# Mutating a minibinder against a clostridial RidA family protein

Target, a RidA family protein from Clostridia: MEIKRNGANGRRAQSVSYNGILYTSGITTTDLDADITGQTQDVIHIIDNILARNGIDKTRVLTAAITLADMADYGAFNAVWDAWVVDGYEPARSVTGGQLAVPEYKIKISVTAAL

Starting binder: MKSEFFESLVEALDESEKKGDYKGAVYLIRTFYKLYSASKNSSEEERELFENLQYVLSSDTDDNKEVVENVRKVIEELAAK

Backbone model:
Amino acid sequence: MEIKRNGANGRRAQSVSYNGILYTSGITTTDLDADITGQTQDVIHIIDNILARNGIDKTRVLTAAITLADMADYGAFNAVWDAWVVDGYEPARSVTGGQLAVPEYKIKISVTAAL
Amino acid sequence: MKSEFFESLVEALDESEKKGDYKGAVYLIRTFYKLYSASKNSSEEERELFENLQYVLSSDTDDNKEVVENVRKVIEELAAK
Repeated sequence: MEIKRNGANGRRAQSVSYNGILYTSGITTTDLDADITGQTQDVIHIIDNILARNGIDKTRVLTAAITLADMADYGAFNAVWDAWVVDGYEPARSVTGGQLAVPEYKIKISVTAAL
Repeated sequence: MKSEFFESLVEALDESEKKGDYKGAVYLIRTFYKLYSASKNSSEEERELFENLQYVLSSDTDDNKEVVENVRKVIEELAAK
């Protein structure tokens, strides 16, 4: 099976696929001024785009790993997440608190998906 | 790339590199992306640029020079088409 890399830059790739599985990097927001709601909306929109470029959609997501910079944001994150997830197609999700690369990042998500 | 947006982006990158101000350059790139990616009148070339900028700007990194270098790679790759 061929390994395919998208968005590789010498240090990291945005996504890698192998043996029918897509793996994304940790996806952050493009809008550092947004609150947790806006950043989450942006990140899941970017994830939808990555999935679509690979010919699939969010019903094919297998795992989702979420890092929140501030666990007080969990409820607001969930509100956006719950509106996005298709009932019956929930990924295996893990939410952790943790420091991200810069203080403006409020959320980072990585997913795996079945191609 | 001949659009006014691409010219403005390249000018901002050149000015920032001249000054060594990569943090300012990344801020301008994110601002341009936010303002222009929402435009419903974008050309196909502009949409392709925005999709590739999305890849670069959604990385978890504190390395502003790396971000600027990756944006230049996007521009160069699109210009080679």

All structures and binding effects here are computed estimates that await experimental confirmation.

## Glu51 to Asp, Ser58 to Arg, Asp60 to Lys

In predicted binding, is this variant an improvement or a regression from the starting binder, our baseline?

Result: A large regression, with no reliable bound structure. In the baseline, binder Glu51 and Asp60 form salt bridges with target Arg53 and Lys108, respectively, and binder Ser58 hydrogen-bonds to target Thr28. Lysine may repel Lys108, and arginine may not fit in serine's place.

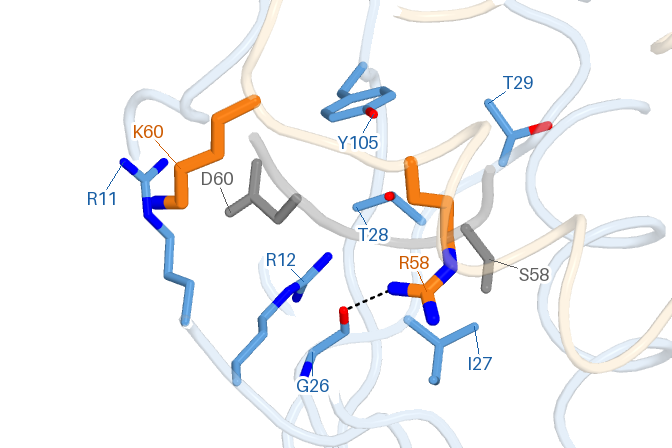
Ser58 to Arg and Asp60 to Lys near target Ile27, Thr28 and Tyr105, with old side chains gray, new ones orange and target residues blue. These views use one predicted model apiece and draw its polar contacts as dashes; the text counts only contacts that most of the models share.

## Ser58 to Ala, Asp63 to Asn, Lys65 to Pro

Claim: this variant and the baseline are predicted to bind about equally. True or false?

Result: False; the variant fares far worse and cannot be placed with confidence. Neutralizing binder Asp63 would remove its salt bridge to target Arg11. Binder Lys65 has no consistent target contact, but proline could disturb the fourth helix.

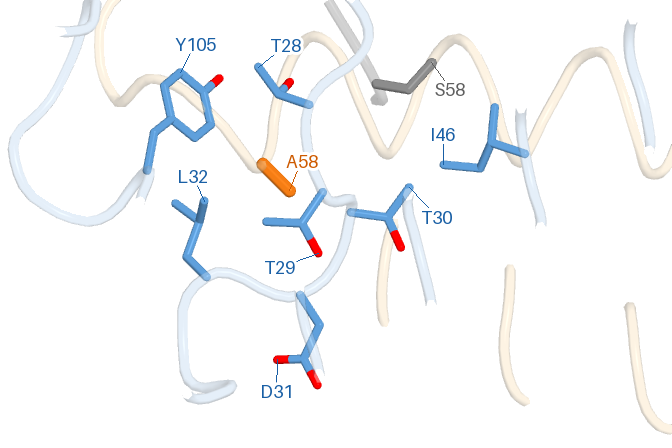
Ser58 to Ala, overlaid on the baseline pose, near target Thr28 and Ile46.

## Arg30 to Gln

Pick the word for this variant's predicted binding: stronger or weaker?

Result: Weaker. On the binder's second helix, glutamine still rests against target Leu32 but loses arginine's hydrogen bond to the target Thr30 backbone, perhaps for lack of reach. Binder Asn70 also loses contact with target Asn9.

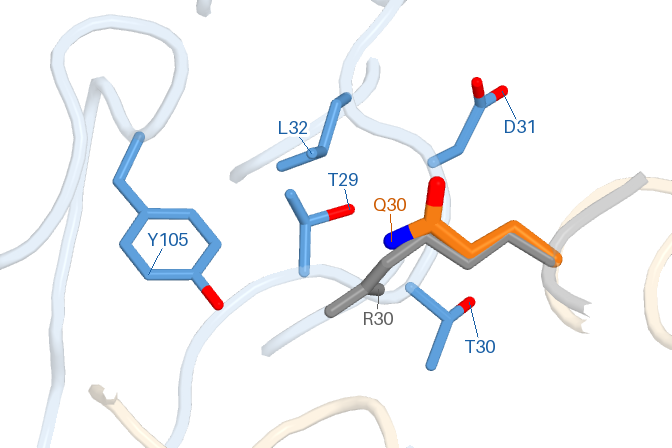
Arg30 to Gln near target Thr30 and Leu32.

## Glu51 to Tyr, Gln54 to Met, Glu66 to Asp

Would this variant be expected to bind less well than the baseline?

Result: No, about as well, so the baseline stays. Binder Tyr51 lies against target Arg53, which now forms its salt bridge with binder Glu48 and loses contact with binder Tyr55. Binder Met54 touches target Ile46 and Asn49, while the shorter Asp66 keeps target Arg11 but loses Asn9 and Arg12. Gains and losses may cancel.

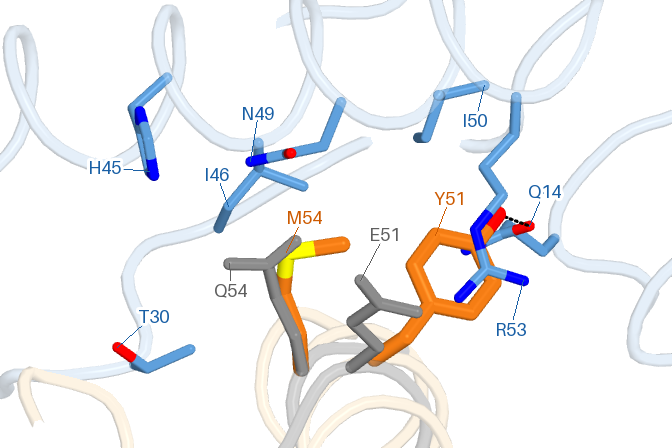
Gln54 to Met and Glu51 to Tyr near target Ile46, Asn49 and Arg53.

## Tyr33 to Trp, Tyr55 to Lys, Asn70 to Thr

Is this variant predicted to bind less or more avidly than the baseline?

Result: Far less avidly, and its placement is uncertain. In the baseline, binder Tyr33 meets target Thr30, binder Tyr55 meets target Gln14 and Arg53, and binder Asn70 meets target Asn9. Lysine beside the positive Arg53 is one plausible cause.

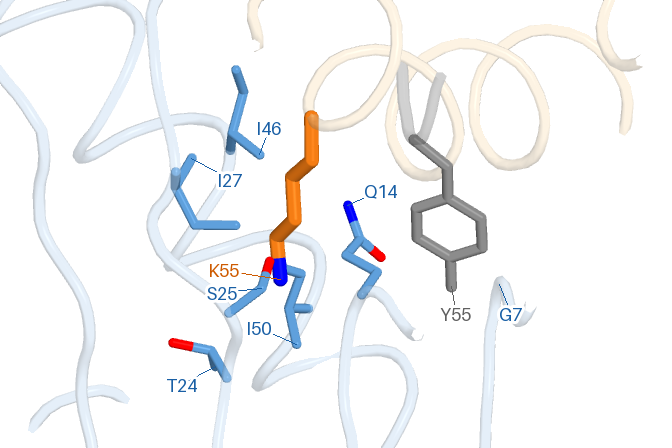
Tyr55 to Lys, overlaid on the baseline pose, near target Gln14, Ile46 and Ile50.

## Glu51 to Ser, Gln54 to Trp, Lys73 to Leu

Is modelled binding an improvement or a regression here?

Result: A large regression, without a dependable complex. Serine cannot keep the salt bridge to target Arg53, and tryptophan may crowd target Ile46 and Asn49. Binder Lys73 only grazes target Asn9 in the baseline.

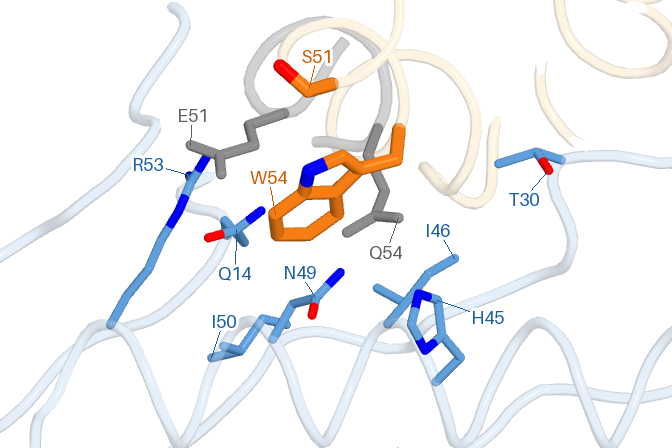
Gln54 to Trp and Glu51 to Ser near target Ile46, Asn49 and Arg53.

## Tyr33 to Arg, Tyr55 to Glu, Ala80 to Lys

Claim: these mutations leave predicted binding about unchanged. True or false?

Result: False; it is far worse, and no convincing arrangement emerges. Charges replace both binder tyrosines, probably sacrificing ring packing against target Thr30, Gln14 and Arg53. Binder Ala80 has no regular partner on the target.

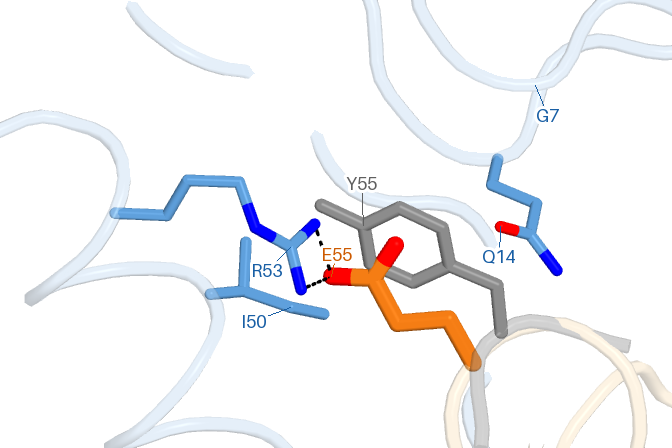
Tyr55 to Glu near target Gln14, Ile50 and Arg53.

## Lys34 to Ile

Which word fits this variant's computed binding: stronger or weaker?

Result: Weaker. Binder Ile34 still touches target Asp31 but cannot form lysine's salt bridge, suggesting that the charge matters here. The bridge from binder Glu51 to target Arg53 also disappears.

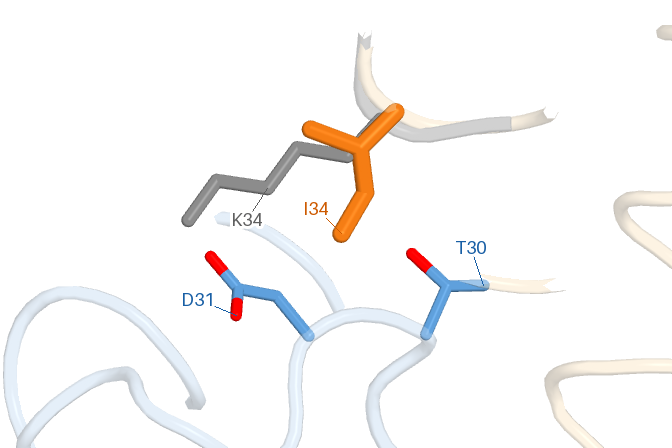
Lys34 to Ile near target Thr30 and Asp31.

## Gln54 to Met

Would this mutation alone be expected to weaken binding?

Result: No, it is predicted to strengthen it, and this variant becomes the baseline. On the binder's third helix, Met54 keeps contact with target Ile46 and trades a hydrogen bond to target Asn49 for packing. Neighbouring Tyr55 now settles against target Ile46 and Ile50.

This nonpolar packing apparently outweighs the losses elsewhere: hydrogen bonds from binder Tyr55 to target Arg53 and from binder Asp60 to target Ala101, and binder Asn70's packing against target Asn9. The earlier variant containing Met54 only matched its baseline, so its other mutations probably masked the benefit.

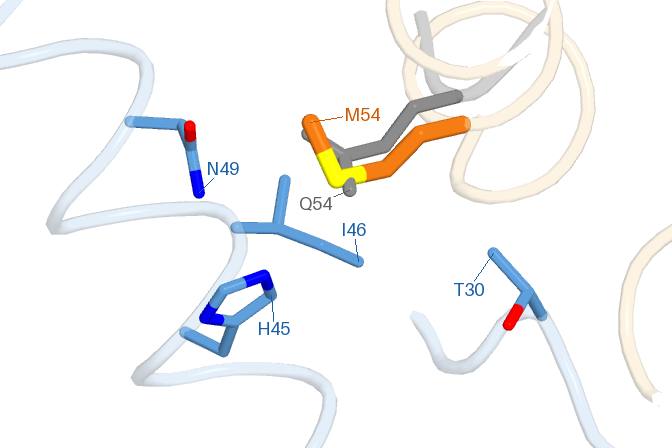
Gln54 to Met near target Ile46 and Asn49.

## Asp62 to Leu, Asp63 to Gln, Asn70 to Ser

Can you tell whether this variant is predicted to bind less or more avidly than the Met54 baseline?

Result: Far less avidly, with no trustworthy pose. In the baseline, binder Asp62 touches target Ala101, binder Asp63 pairs with target Arg11, and binder Asn70 brushes target Asn9. Losing the Arg11 salt bridge is again a suspect, though no variant isolates it.

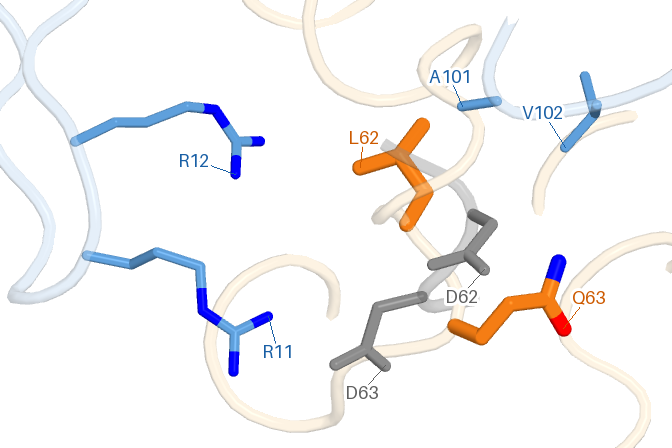
Asp62 to Leu and Asp63 to Gln, overlaid on the baseline pose, near target Arg11 and Ala101.

## Ser58 to Tyr

For predicted binding, is this an improvement or a regression?

Result: A large regression. Binder Tyr58 keeps serine's backbone hydrogen bonds to target Thr28 and extends its packing from target Ile46 to Ile27 and Ile50. Binder Arg30 and Asp60 also gain contacts, while binder Tyr55 loses target Ile46. The contacts do not explain so large a drop; the bulky ring may introduce strain.

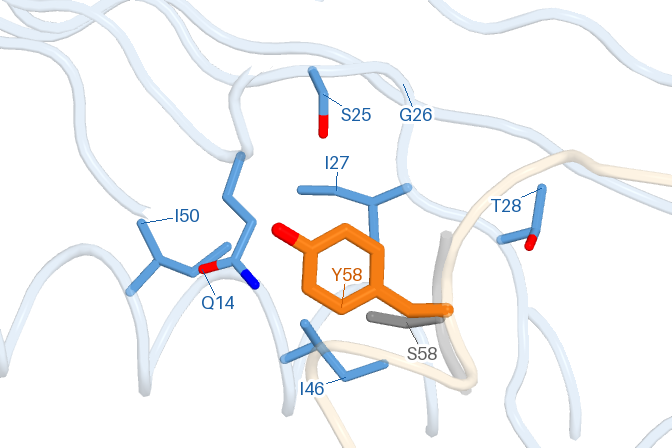
Ser58 to Tyr near target Ile27, Thr28, Ile46 and Ile50.

## Tyr27 to Arg, Thr61 to Phe, Asp62 to Trp

Claim: this variant matches the baseline in modelled binding. True or false?

Result: False; it is far worse, and its position is unresolved. In the baseline, binder Tyr27 hardly reaches target Asp33, binder Thr61 hydrogen-bonds through its backbone to target Tyr105, and binder Asp62 meets target Ala101. Adjacent aromatic side chains may distort the binder's loop.

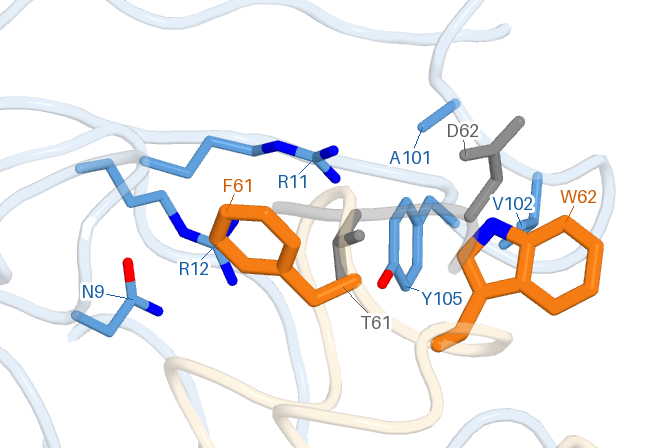
Asp62 to Trp and Thr61 to Phe, overlaid on the baseline pose, near target Ala101 and Tyr105.

## Asn52 to Asp

Choose a word for the predicted binding: stronger or weaker?

Result: Neither; it is about equal, and the mutation is not kept. Binder Asn52 has no lasting target contact, and aspartate only skims target Arg53, apparently too little to matter.

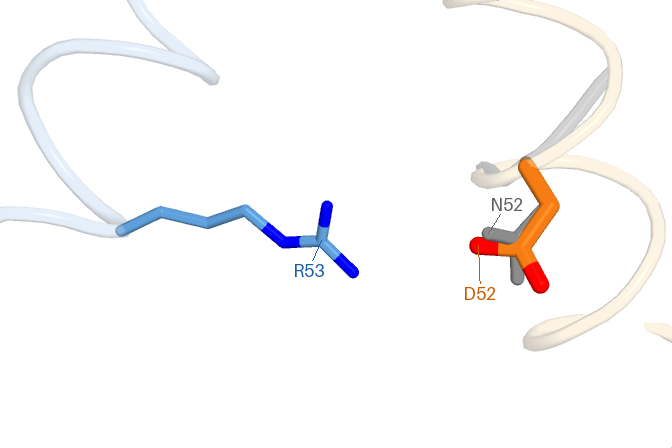
Asn52 to Asp near target Arg53.

## Arg30 to Asp, Lys34 to Thr, Glu51 to Phe

Should we expect this variant to bind less well than the baseline?

Result: Yes, far less well in the prediction, which gives no reliable complex. Binder Arg30's hydrogen bonds to the backbone of target Thr29 and Thr30 would go, as would binder Lys34's salt bridge to target Asp31. The new aspartate might also repel Asp31. Binder Glu51 makes only glancing contact with target Arg53 in this baseline.

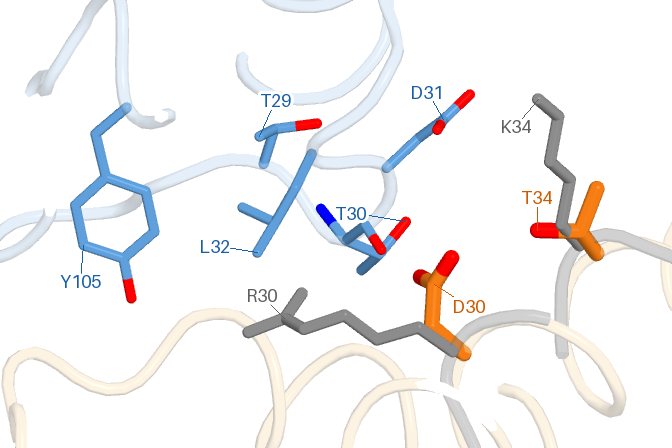
Arg30 to Asp and Lys34 to Thr, overlaid on the baseline pose, near target Thr30 and Asp31.

## Arg30 to Ile, Leu57 to Tyr, Asp62 to Tyr

Would you say this variant is modelled to bind less or more avidly?

Result: Far less avidly, with an uncertain binding geometry. Isoleucine cannot supply binder Arg30's side-chain hydrogen bonds. Tyrosines may also be too large where binder Leu57 meets target Thr30 and binder Asp62 meets target Ala101.

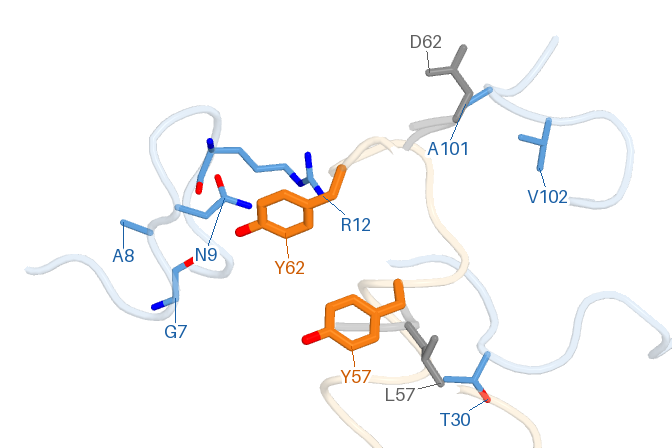
Asp62 to Tyr and Leu57 to Tyr, overlaid on the baseline pose, near target Thr30 and Ala101.

## Tyr33 to Arg, Met54 to Lys, Tyr55 to Glu

In computed binding, is this variant an improvement or a regression?

Result: A large regression, with no clear placement. Charges replace binder side chains that cover target Thr30, Ile46 and Ile50. Burying charge against the isoleucines is probably costly, since they offer nothing to replace the lost water.

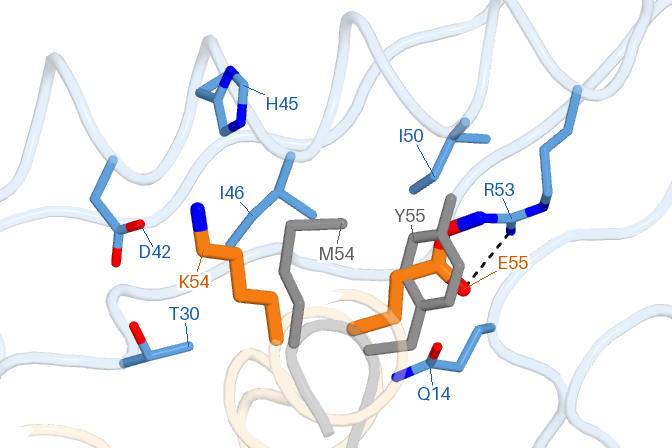
Tyr55 to Glu and Met54 to Lys near target Ile46, Ile50 and Arg53.

## Ala25 to Gly

Claim: this variant and the baseline have about equal predicted binding. True or false?

Result: True, and the baseline stays. Neither side chain at this position in the binder's second helix consistently touches the target, which may explain the indifference.

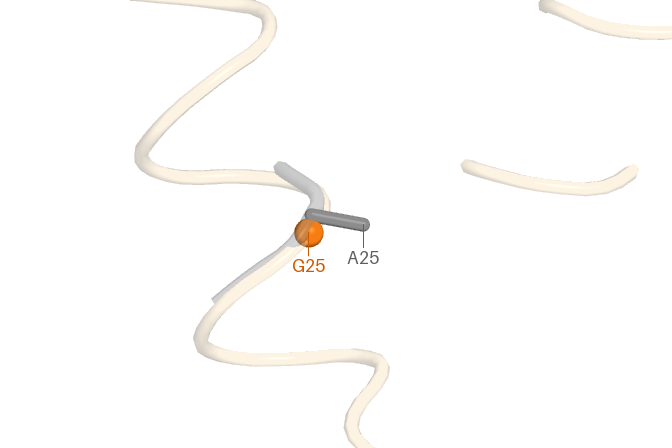
Ala25 to Gly, with no target residue close enough to draw.

## Ser8 to Ala, Tyr55 to Leu, Asn70 to Asp

Stronger or weaker: which describes the predicted binding?

Result: Stronger, and all three mutations join the baseline. Binder Leu55 keeps tyrosine's packing against target Ile50 and Arg53 but gives up Gln14 and Ile46. Where asparagine only brushed target Asn9, binder Asp70 hydrogen-bonds to it and forms a salt bridge with target Arg12. Binder position 8 makes no regular contact either way. An acid beside this arginine-bearing target loop plausibly helps, but the credit cannot be divided.

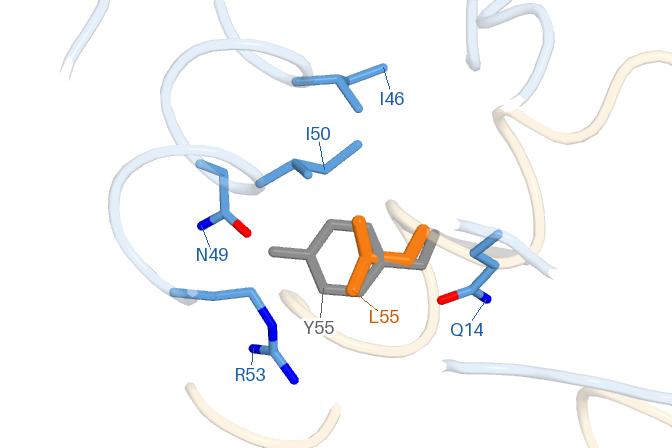
Tyr55 to Leu near target Ile50 and Arg53.

## Asn52 to Asp, Ser59 to Ala, Asp62 to Asn

Would this variant be expected to bind less well than the updated baseline?

Result: No, it is predicted to bind better, and all three mutations are kept. Binder Asp52 turns a faint contact with target Arg53 into a salt bridge. Binder Ala59 loses serine's hydrogen bond to target Arg12 but retains backbone bonds to target Thr28 and Tyr105, and binder Asn62 still touches target Ala101. Binder Glu51 adds a backbone hydrogen bond to Arg53, and binder Asp60 now meets target Gly26.

Closer engagement of Arg53 may contribute. However, Asn52 to Asp alone was neutral earlier, so any benefit from it seems to depend on other mutations.

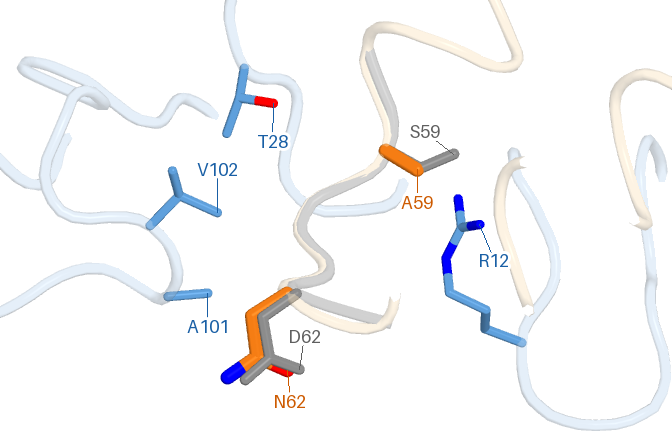
Ser59 to Ala and Asp62 to Asn near target Arg12, Thr28 and Ala101.

## What this target wants from a binder

The best design is predicted to bind far better than the start and has a confidently modelled interface. It carries Ser8 to Ala, Asn52 to Asp, Gln54 to Met, Tyr55 to Leu, Ser59 to Ala, Asp62 to Asn and Asn70 to Asp.

Final binder: MKSEFFEALVEALDESEKKGDYKGAVYLIRTFYKLYSASKNSSEEERELFEDLMLVLSADTNDNKEVVEDVRKVIEELAAK

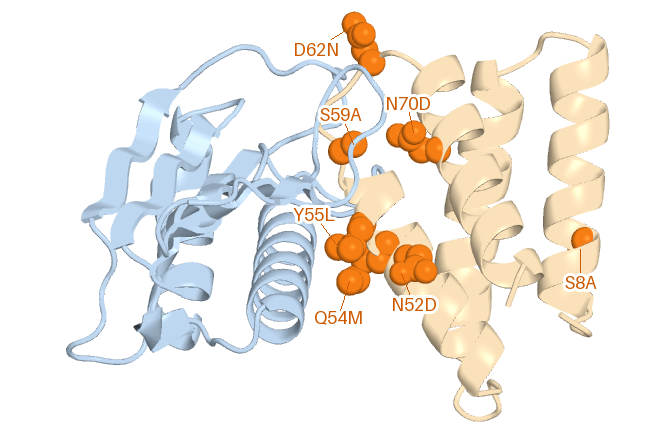
The final complex, with the target pale blue, the binder pale orange and side chains that differ from the start as orange spheres.

The predictions favor medium-sized nonpolar side chains at binder positions 54 and 55, against target Ile46 and Ile50. They favor keeping the small serine at 58, where the binder's backbone at 58, 59 and 61 hydrogen-bonds to target Thr28 or Tyr105.

Around this centre, they favor complementary charges and hydrogen bonds. Binder Arg30 reaches the target backbone, and Lys34 pairs with target Asp31. Binder acids at 51 and 52 face target Arg53, the one at 60 faces Lys108, and those at 63, 66 and 70 face the loop bearing Asn9, Arg11 and Arg12.

Single mutations argue against tyrosine at 58 and against removing the basic side chains at 30 and 34. Less directly, combined mutations argue against charges at 54 and 55, loss of the acids at 60 and 63, and bulky side chains in the binder's loop at 61 and 62.